# A Minibinder at a Histidine-Bearing Helical Surface

A histidine, whose ring offers both a flat face and nitrogens for hydrogen bonding, marks the binding site on the target, a DUF465 domain-containing protein from Erythrobacteraceae. The structures and binding effects described here are all computed predictions, not measurements.

Target sequence: MRVAAGSPDRPDHPANREGDEHMVTSHVSALHQKHEGLDRRLRDEMNRPSPDSAIIQLLKKQKLRIKEELAHI

Starting binder, 85 residues: SARARRTAMMLTAAATLISAAARKRRGGNPRPLVAEAKRGIRELAALRLDRRERRIVRLLREFARKIERGEDSRPVKRELIGLLF

Predicted complex (target, then binder):
């Protein structure tokens, strides 16, 4: 288990910048991976013999929520 | 694949600039993060890119510039998100 990037007691110094950057970069990467997974699920549902429009709408909404979250970082 | 690698590089540069903007909002110095992002942007610019990827690189450069100048970078950030996601 990883303890932490950056110590909580250190001031906002160049060394602390590494922790801030890592957290945001990891968050953006995780959100991108989630968005890609939703894209795949959406494509798969759309290609089914009888696509469920409620599922399609939910997946599209979830993708939009990811874009909104990125905008508020 | 080469496309996937380029996408990862673009996401890294974007995330670094998002971090820089966030640091600036907290009263910190964004310039080291902007410099790091610029290095990644230079690497991207040296690669063979399609039209969408070239537009992303242009927006990444604009994002860095707006952070450096203290200009509102939110519209460029939004456009980058739309192209990357």
């Amino acid at each position: 288990m990883r303890v932490a990037a950056g110590s909580p007691d250190r001031p906002d110094h160049p060394a602390n910048r590494e922790g801030d950057e890592h957290m945001v970069t990891s968050h953006v990467s995780a959100l991108h991976q989630k968005h890609e997974g939703l894209d795949r699920r959406l494509r798969d549902e759309m290609n089914r013999p009888s696509p469920d429009s409620a599922i399609i709408q939910l997946l599209k909404k979830q993708k939009l929520r990811i874009k909104e979250e990125l905008a508020h970082i | 694949s080469a496309r996937a690698r380029r996408t990862a590089m673009m996401l890294t540069a974007a995330a670094t600039l998002i971090s820089a903007a966030a640091r600036k909002r907290r009263g910190g110095n964004p310039r080291p993060l902007v410099a790091e992002a610029k290095r990644g942007i230079r690497e991207l610019a040296a690669l063979r890119l399609d039209r969408r990827e070239r537009r992303i690189v242009r927006l990444l450069r604009e994002f860095a510039r707006k952070i450096e100048r203290g200009e509102d970078s939110r519209p460029v950030k939004r456009e980058l998100i739309g192209l990357l996601f």

That histidine is target His32. The binder's first helix runs past it, while its fourth helix lies against target Lys67, Leu70 and Ala71. Each step makes one mutation in the working design, the best variant so far.

## The first helix

Problem 1. I'd welcome your opinion on whether binder Leu11 to Ser pushes affinity up or down.

Solution. Up, by a large predicted margin, and Ser11 joins the working design. Leucine only rests against target His32, whereas serine also hydrogen bonds to it, which probably suits the polar ring better. The pose shifts too: binder Ala15 moves from target Thr25 and Val28 to His32, binder Ile18 gains target Val28, and binder Ser19 trades target Val24 for Thr25.

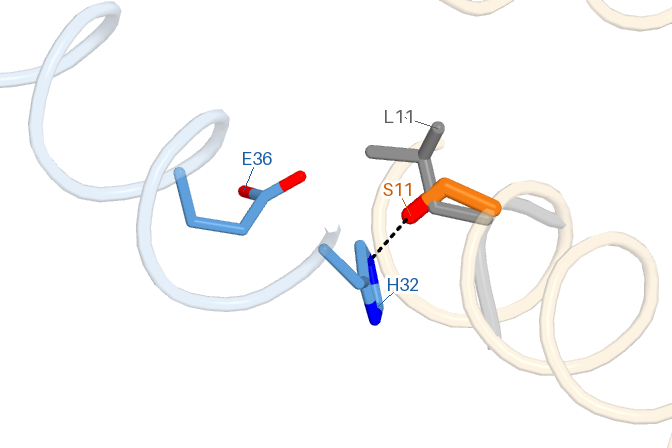
Leu11 (gray) to Ser (orange) near target His32 and Glu36 (blue), with the old binder laid onto the new pose. In every panel, a dashed line is a polar contact in that particular model; the text counts only contacts that most of the models share.

Problem 2. May I ask whether binder Arg25 to Ile is bad news for binding?

Solution. Neither good nor bad, as predicted, so Arg25 stays. Arginine hydrogen bonds to the backbone of target Ile73, a residue that isoleucine only grazes. That bond appears dispensable.

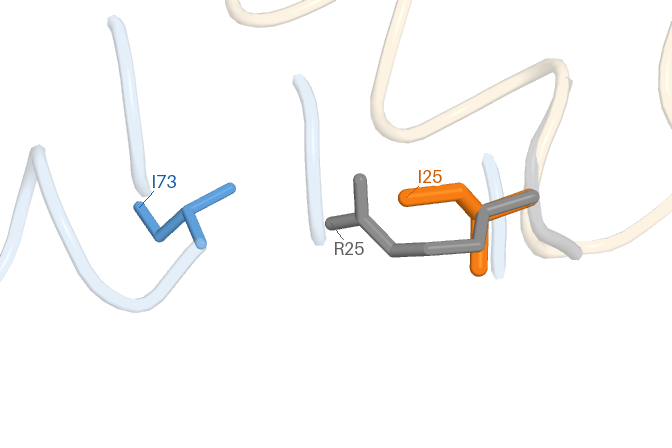
Arg25 to Ile beside target Ile73.

Problem 3. Does binder Thr12 to Ser strengthen or weaken the complex?

Solution. It does neither in the model, and Thr12 remains. Both side chains just brush target His32, so threonine's extra methyl group seems to add little.

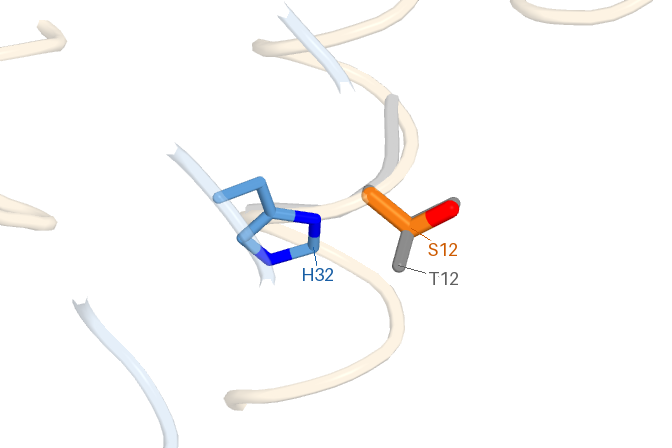
Thr12 to Ser beside target His32.

## The binder's tail and the middle of the first helix

Problem 4. Would you expect Phe85 to Tyr, at the binder's C-terminus, to push affinity up or down?

Solution. Down, the prediction says. Phenylalanine nestles against target His32, His35 and Leu70, with a backbone hydrogen bond to His35. Tyrosine keeps the His35 and Leu70 contacts, reaches target Lys67 and hydrogen bonds to His32, but binder Ser11 loses its hold on that histidine. The new hydroxyl may compete with the serine.

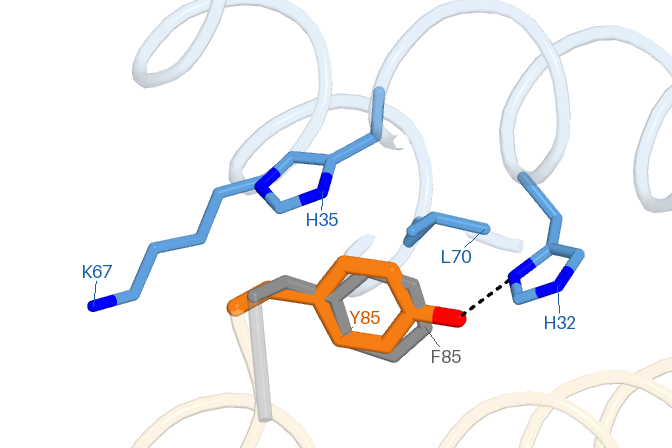
Phe85 to Tyr among target His32, His35, Lys67 and Leu70.

Problem 5. Is binder Ser19 to Trp bad news for binding?

Solution. Yes, predicted binding is far worse. Tryptophan keeps serine's contact with target Thr25 and adds a hydrogen bond to it, while binder Arg23 gains a salt bridge with target Glu21. However, the hydrogen bond from binder Ser11 to target His32 disappears, perhaps because the bulky ring nudges the helix.

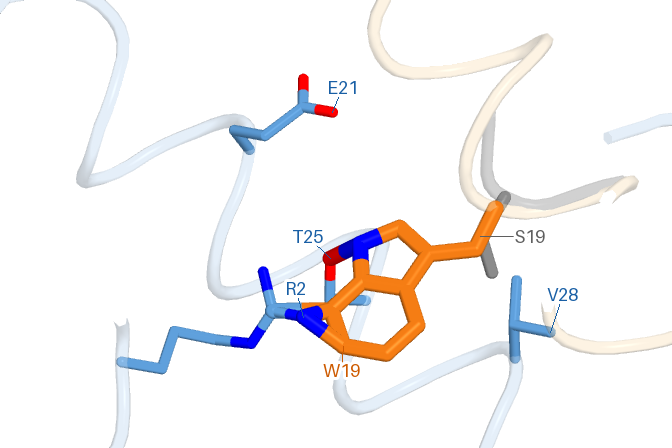
Ser19 to Trp near target Glu21, Thr25 and Val28.

Problem 6. Does binder Ile18 to Leu strengthen or weaken the complex?

Solution. It greatly weakens the modelled complex. Isoleucine spans target Val28 and Ile73, whereas leucine meets Leu70 instead. A new hydrogen bond from binder Lys77 to the target's Ile73 backbone does not compensate. The two side chains are equal in size, so the position of the branch probably decides the fit.

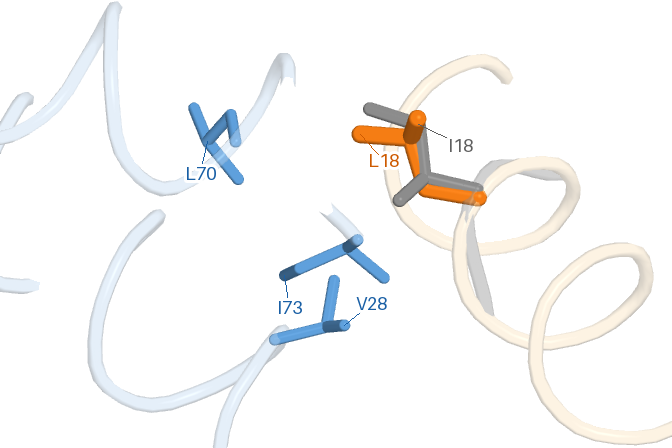
Ile18 to Leu among target Val28, Leu70 and Ile73.

Problem 7. In your opinion, does binder Phe85 to Gln push affinity up or down?

Solution. Down, and steeply, in the prediction. The backbone hydrogen bond to target His35 survives, but the ring's contacts with His32, His35 and Leu70 vanish, and binder Ser11 lets go of His32. Binder Thr12 now hydrogen bonds to that histidine and binder Arg26 pairs with target Asp20, apparently a poor exchange for the aromatic ring.

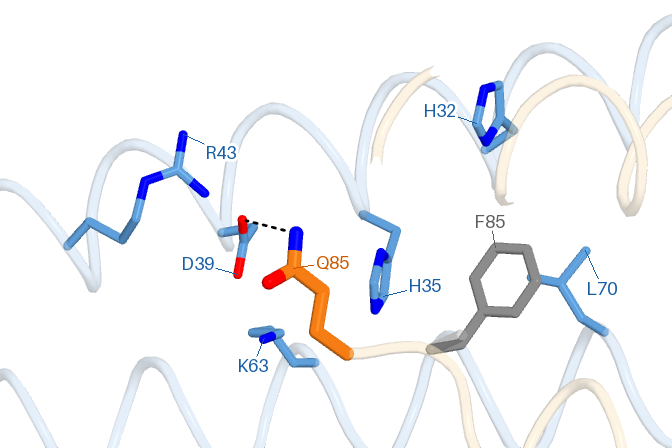
Phe85 to Gln with target residues including His32, His35 and Leu70.

Problem 8. May I ask whether binder Phe85 to Glu is bad news for binding?

Solution. Yes, computed binding falls sharply. Glutamate gives up phenylalanine's contacts and only skims target Asp39, Lys63 and Lys67. Binder Thr12 gains a hydrogen bond to target His32, while binder Ser11 sits less snugly against it. A carboxylate, which prefers water, is probably ill suited to covering this patch.

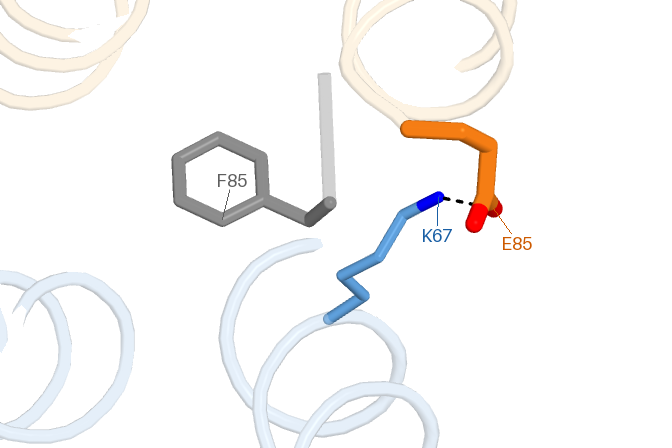
Phe85 to Glu near target Lys67, with the old binder laid onto the new pose.

Problem 9. Does binder Phe85 to Arg strengthen or weaken the complex?

Solution. It is predicted to weaken it severely. The binder cannot be placed reliably, so no new contacts can be described. Together, the substitutions suggest that target His32, His35 and Leu70 prefer a plain nonpolar ring. The working design keeps Phe85, along with Ile18 and Ser19.

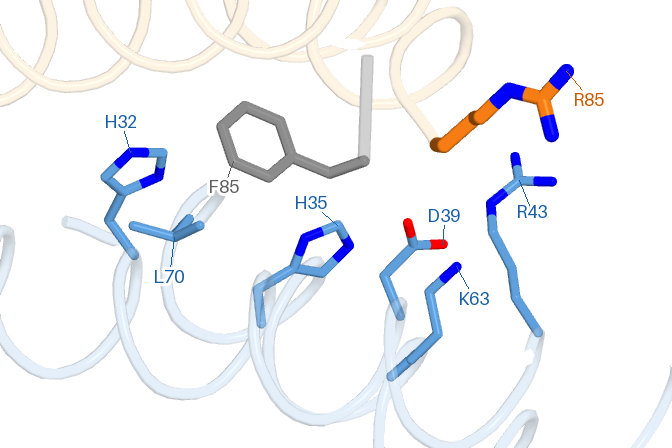
Phe85 to Arg with target residues including His32, His35 and Leu70.

## Around the target's charged side chains

Problem 10. Would you say Gly82 to Glu, in the binder's fourth helix, pushes affinity up or down?

Solution. Neither direction, it seems from the prediction, so Gly82 stays. Glycine scarcely reaches target Lys67, while glutamate forms a salt bridge with it. The attraction may only repay the cost of drawing both charges away from water.

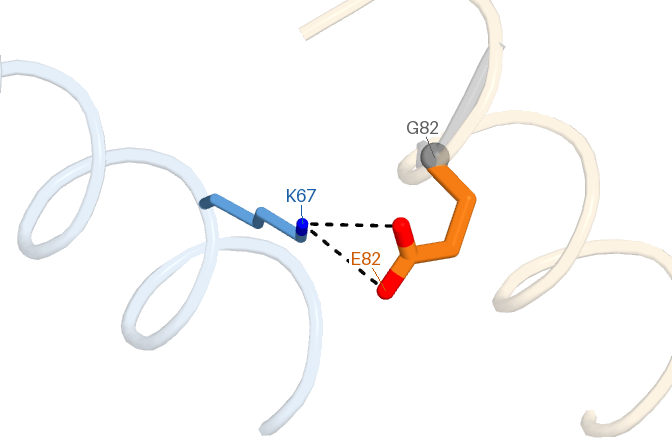
Gly82 to Glu beside target Lys67.

Problem 11. Is binder Ser11 to Arg bad news for binding?

Solution. No, the computed result is neither good nor bad, and Ser11 is retained. Arginine still leans on target His32 and replaces the hydrogen bond with salt bridges to target Glu36 and Asp39, while binder Phe85 loses contact with His32. Gains and losses plausibly cancel. Since both serine and arginine fare better than leucine, polar interactions seem to matter more here than size.

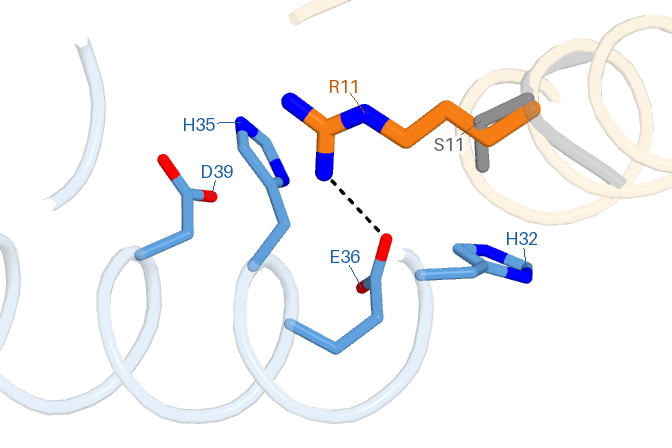
Ser11 to Arg among target His32, His35, Glu36 and Asp39.

## Near the target's Val24 and C-terminus

Problem 12. Does binder Arg26 to Gly strengthen or weaken the complex?

Solution. Neither, by prediction, so Arg26 remains. At the end of the first helix, arginine lies against target Val24, whereas glycine has only a glancing contact with target Arg17. The Val24 contact appears to contribute little.

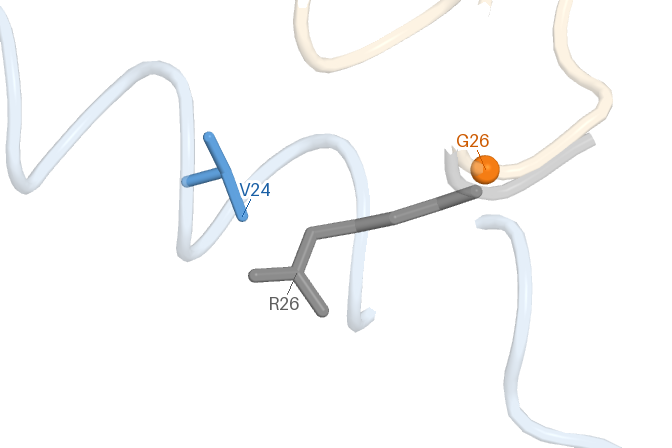
Arg26 to Gly beside target Val24.

Problem 13. I'd welcome your view on whether binder Lys77 to Val pushes affinity up or down.

Solution. Down, with a large predicted loss, and Lys77 stays. From the fourth helix, lysine rests on target Ala71 and hydrogen bonds to its backbone. The valine variant yields no trustworthy arrangement of the complex. A likely reason is that a short nonpolar side chain can supply neither the reach nor the bond.

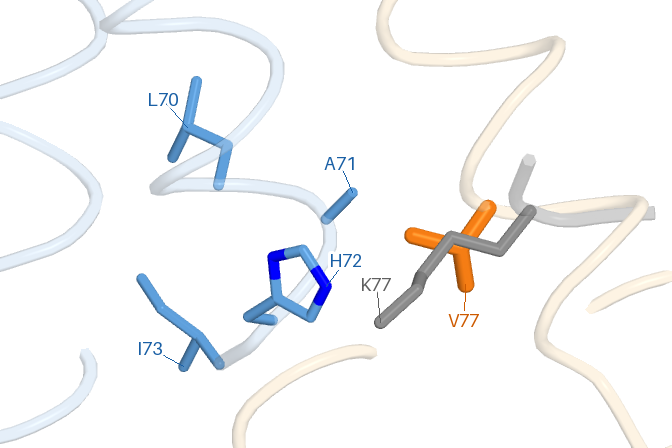
Lys77 to Val with target Leu70, Ala71, His72 and Ile73.

Problem 14. Would you call binder Gly27 to Asn bad news for binding?

Solution. No, predicted binding hardly moves, and Gly27 is kept. In this loop, glycine brushes target Arg17 and Glu21, and asparagine only Glu21. The position seems too peripheral for the swap to matter.

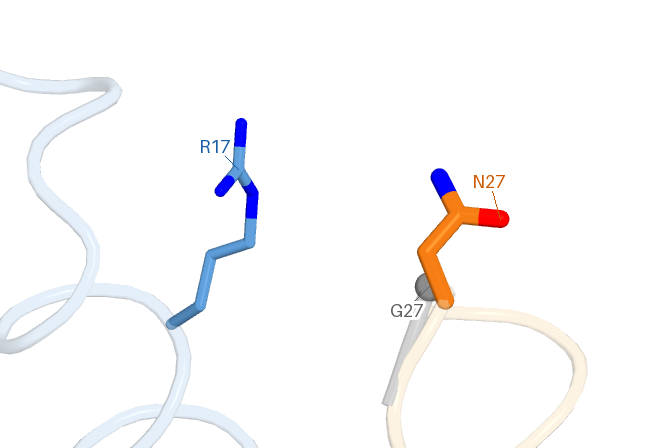
Gly27 to Asn near target Arg17.

## Along the first helix and beyond

Problem 15. Does binder Ala15 to Leu strengthen or weaken the complex?

Solution. It weakens the predicted complex greatly, so Ala15 stays. Alanine sits against target His32, and leucine reaches Val28 and Leu70 as well. Binder Arg23 gains a salt bridge with target Glu21, but binder Ser11 loses target His32 and binder Ile18 loses target Val28. The larger side chain probably crowds its neighbours off their partners.

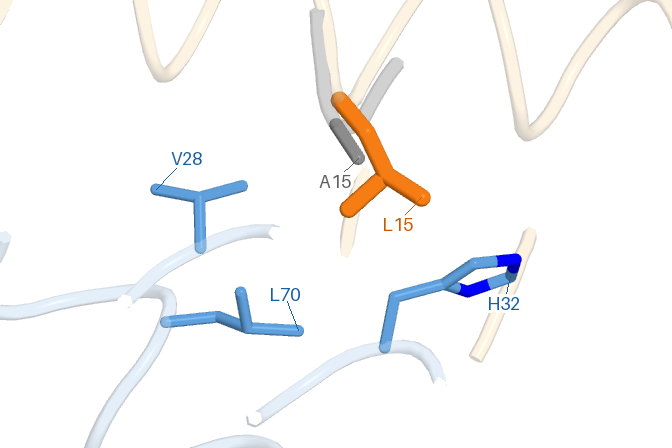
Ala15 to Leu among target Val28, His32 and Leu70.

Problem 16. Do you think binder Arg23 to Ile pushes affinity up or down?

Solution. Up, according to the prediction, and Ile23 enters the working design. Both residues lie against target Glu21, so the contacts do not explain the gain. Arginine is close to target Arg17 in the starting pose, which makes relief of charge repulsion conceivable, though that pose has since shifted.

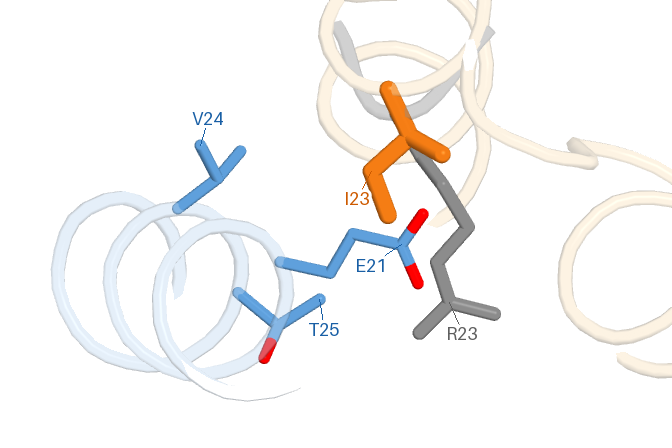
Arg23 to Ile near target Glu21, Val24 and Thr25.

Problem 17. May I ask whether binder Ala8 to Ser is bad news for binding?

Solution. Neither good nor bad in the model, so Ala8 remains. Neither residue keeps up any contact with the target from this part of the first helix, which presumably leaves the added hydroxyl without a partner there.

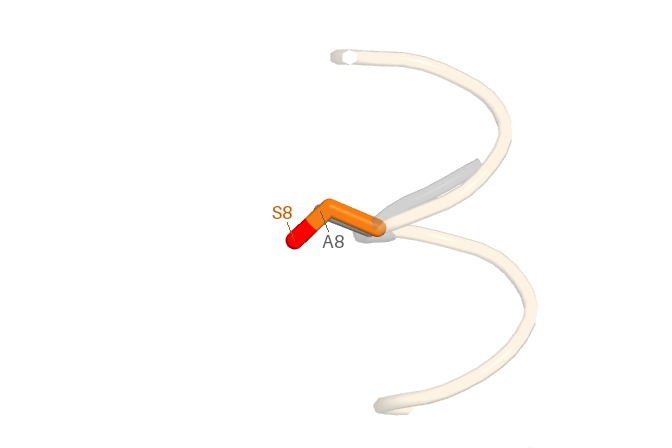
Ala8 to Ser, with no target residue close enough to draw.

Problem 18. Does binder Arg55 to Tyr strengthen or weaken the complex?

Solution. It is predicted to do neither, and Arg55 stays. This third-helix position makes no lasting target contact with either side chain, so exchanging a charge for a ring probably leaves the interface alone.

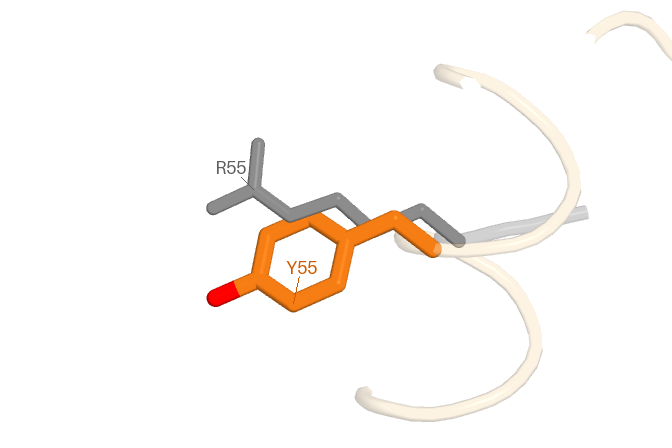
Arg55 to Tyr, with no target residue near enough to show.

## The whole interface

The best design carries Leu11 to Ser and Arg23 to Ile. It is predicted to bind far better than the start, and its interface is modelled with confidence.

Final binder: SARARRTAMMSTAAATLISAAAIKRRGGNPRPLVAEAKRGIRELAALRLDRRERRIVRLLREFARKIERGEDSRPVKRELIGLLF

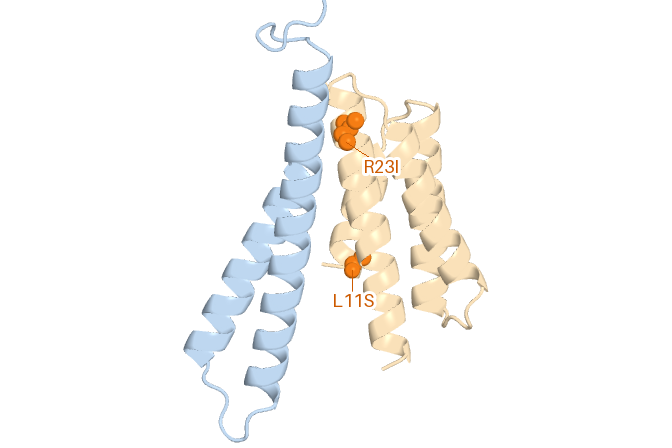
The final complex, with the target pale blue, the binder pale orange and the side chains that differ from the start as orange spheres.

The predictions favor a binder that surrounds target His32 with a polar residue at position 11, a small one at 15 and phenylalanine at 85, whose ring also covers target His35 and Leu70. They favor isoleucine at 18 to span target Val28 and Ile73, a small side chain at 19 against target Thr25, and isoleucine over arginine at 23. On the fourth helix they favor Lys77, which in the final model hydrogen bonds to the backbone of target Leu70 and Ala71. Binder Ile81 lies across those residues and target Lys67, though no step tests it.

The predictions disfavor bulk at binder positions 15 and 19, altered branching at 18, a short nonpolar residue at 77, and polar or charged replacements at 85. Added contacts at the rim bring little expected benefit, and new contacts elsewhere seldom repay disturbing the fit around target His32.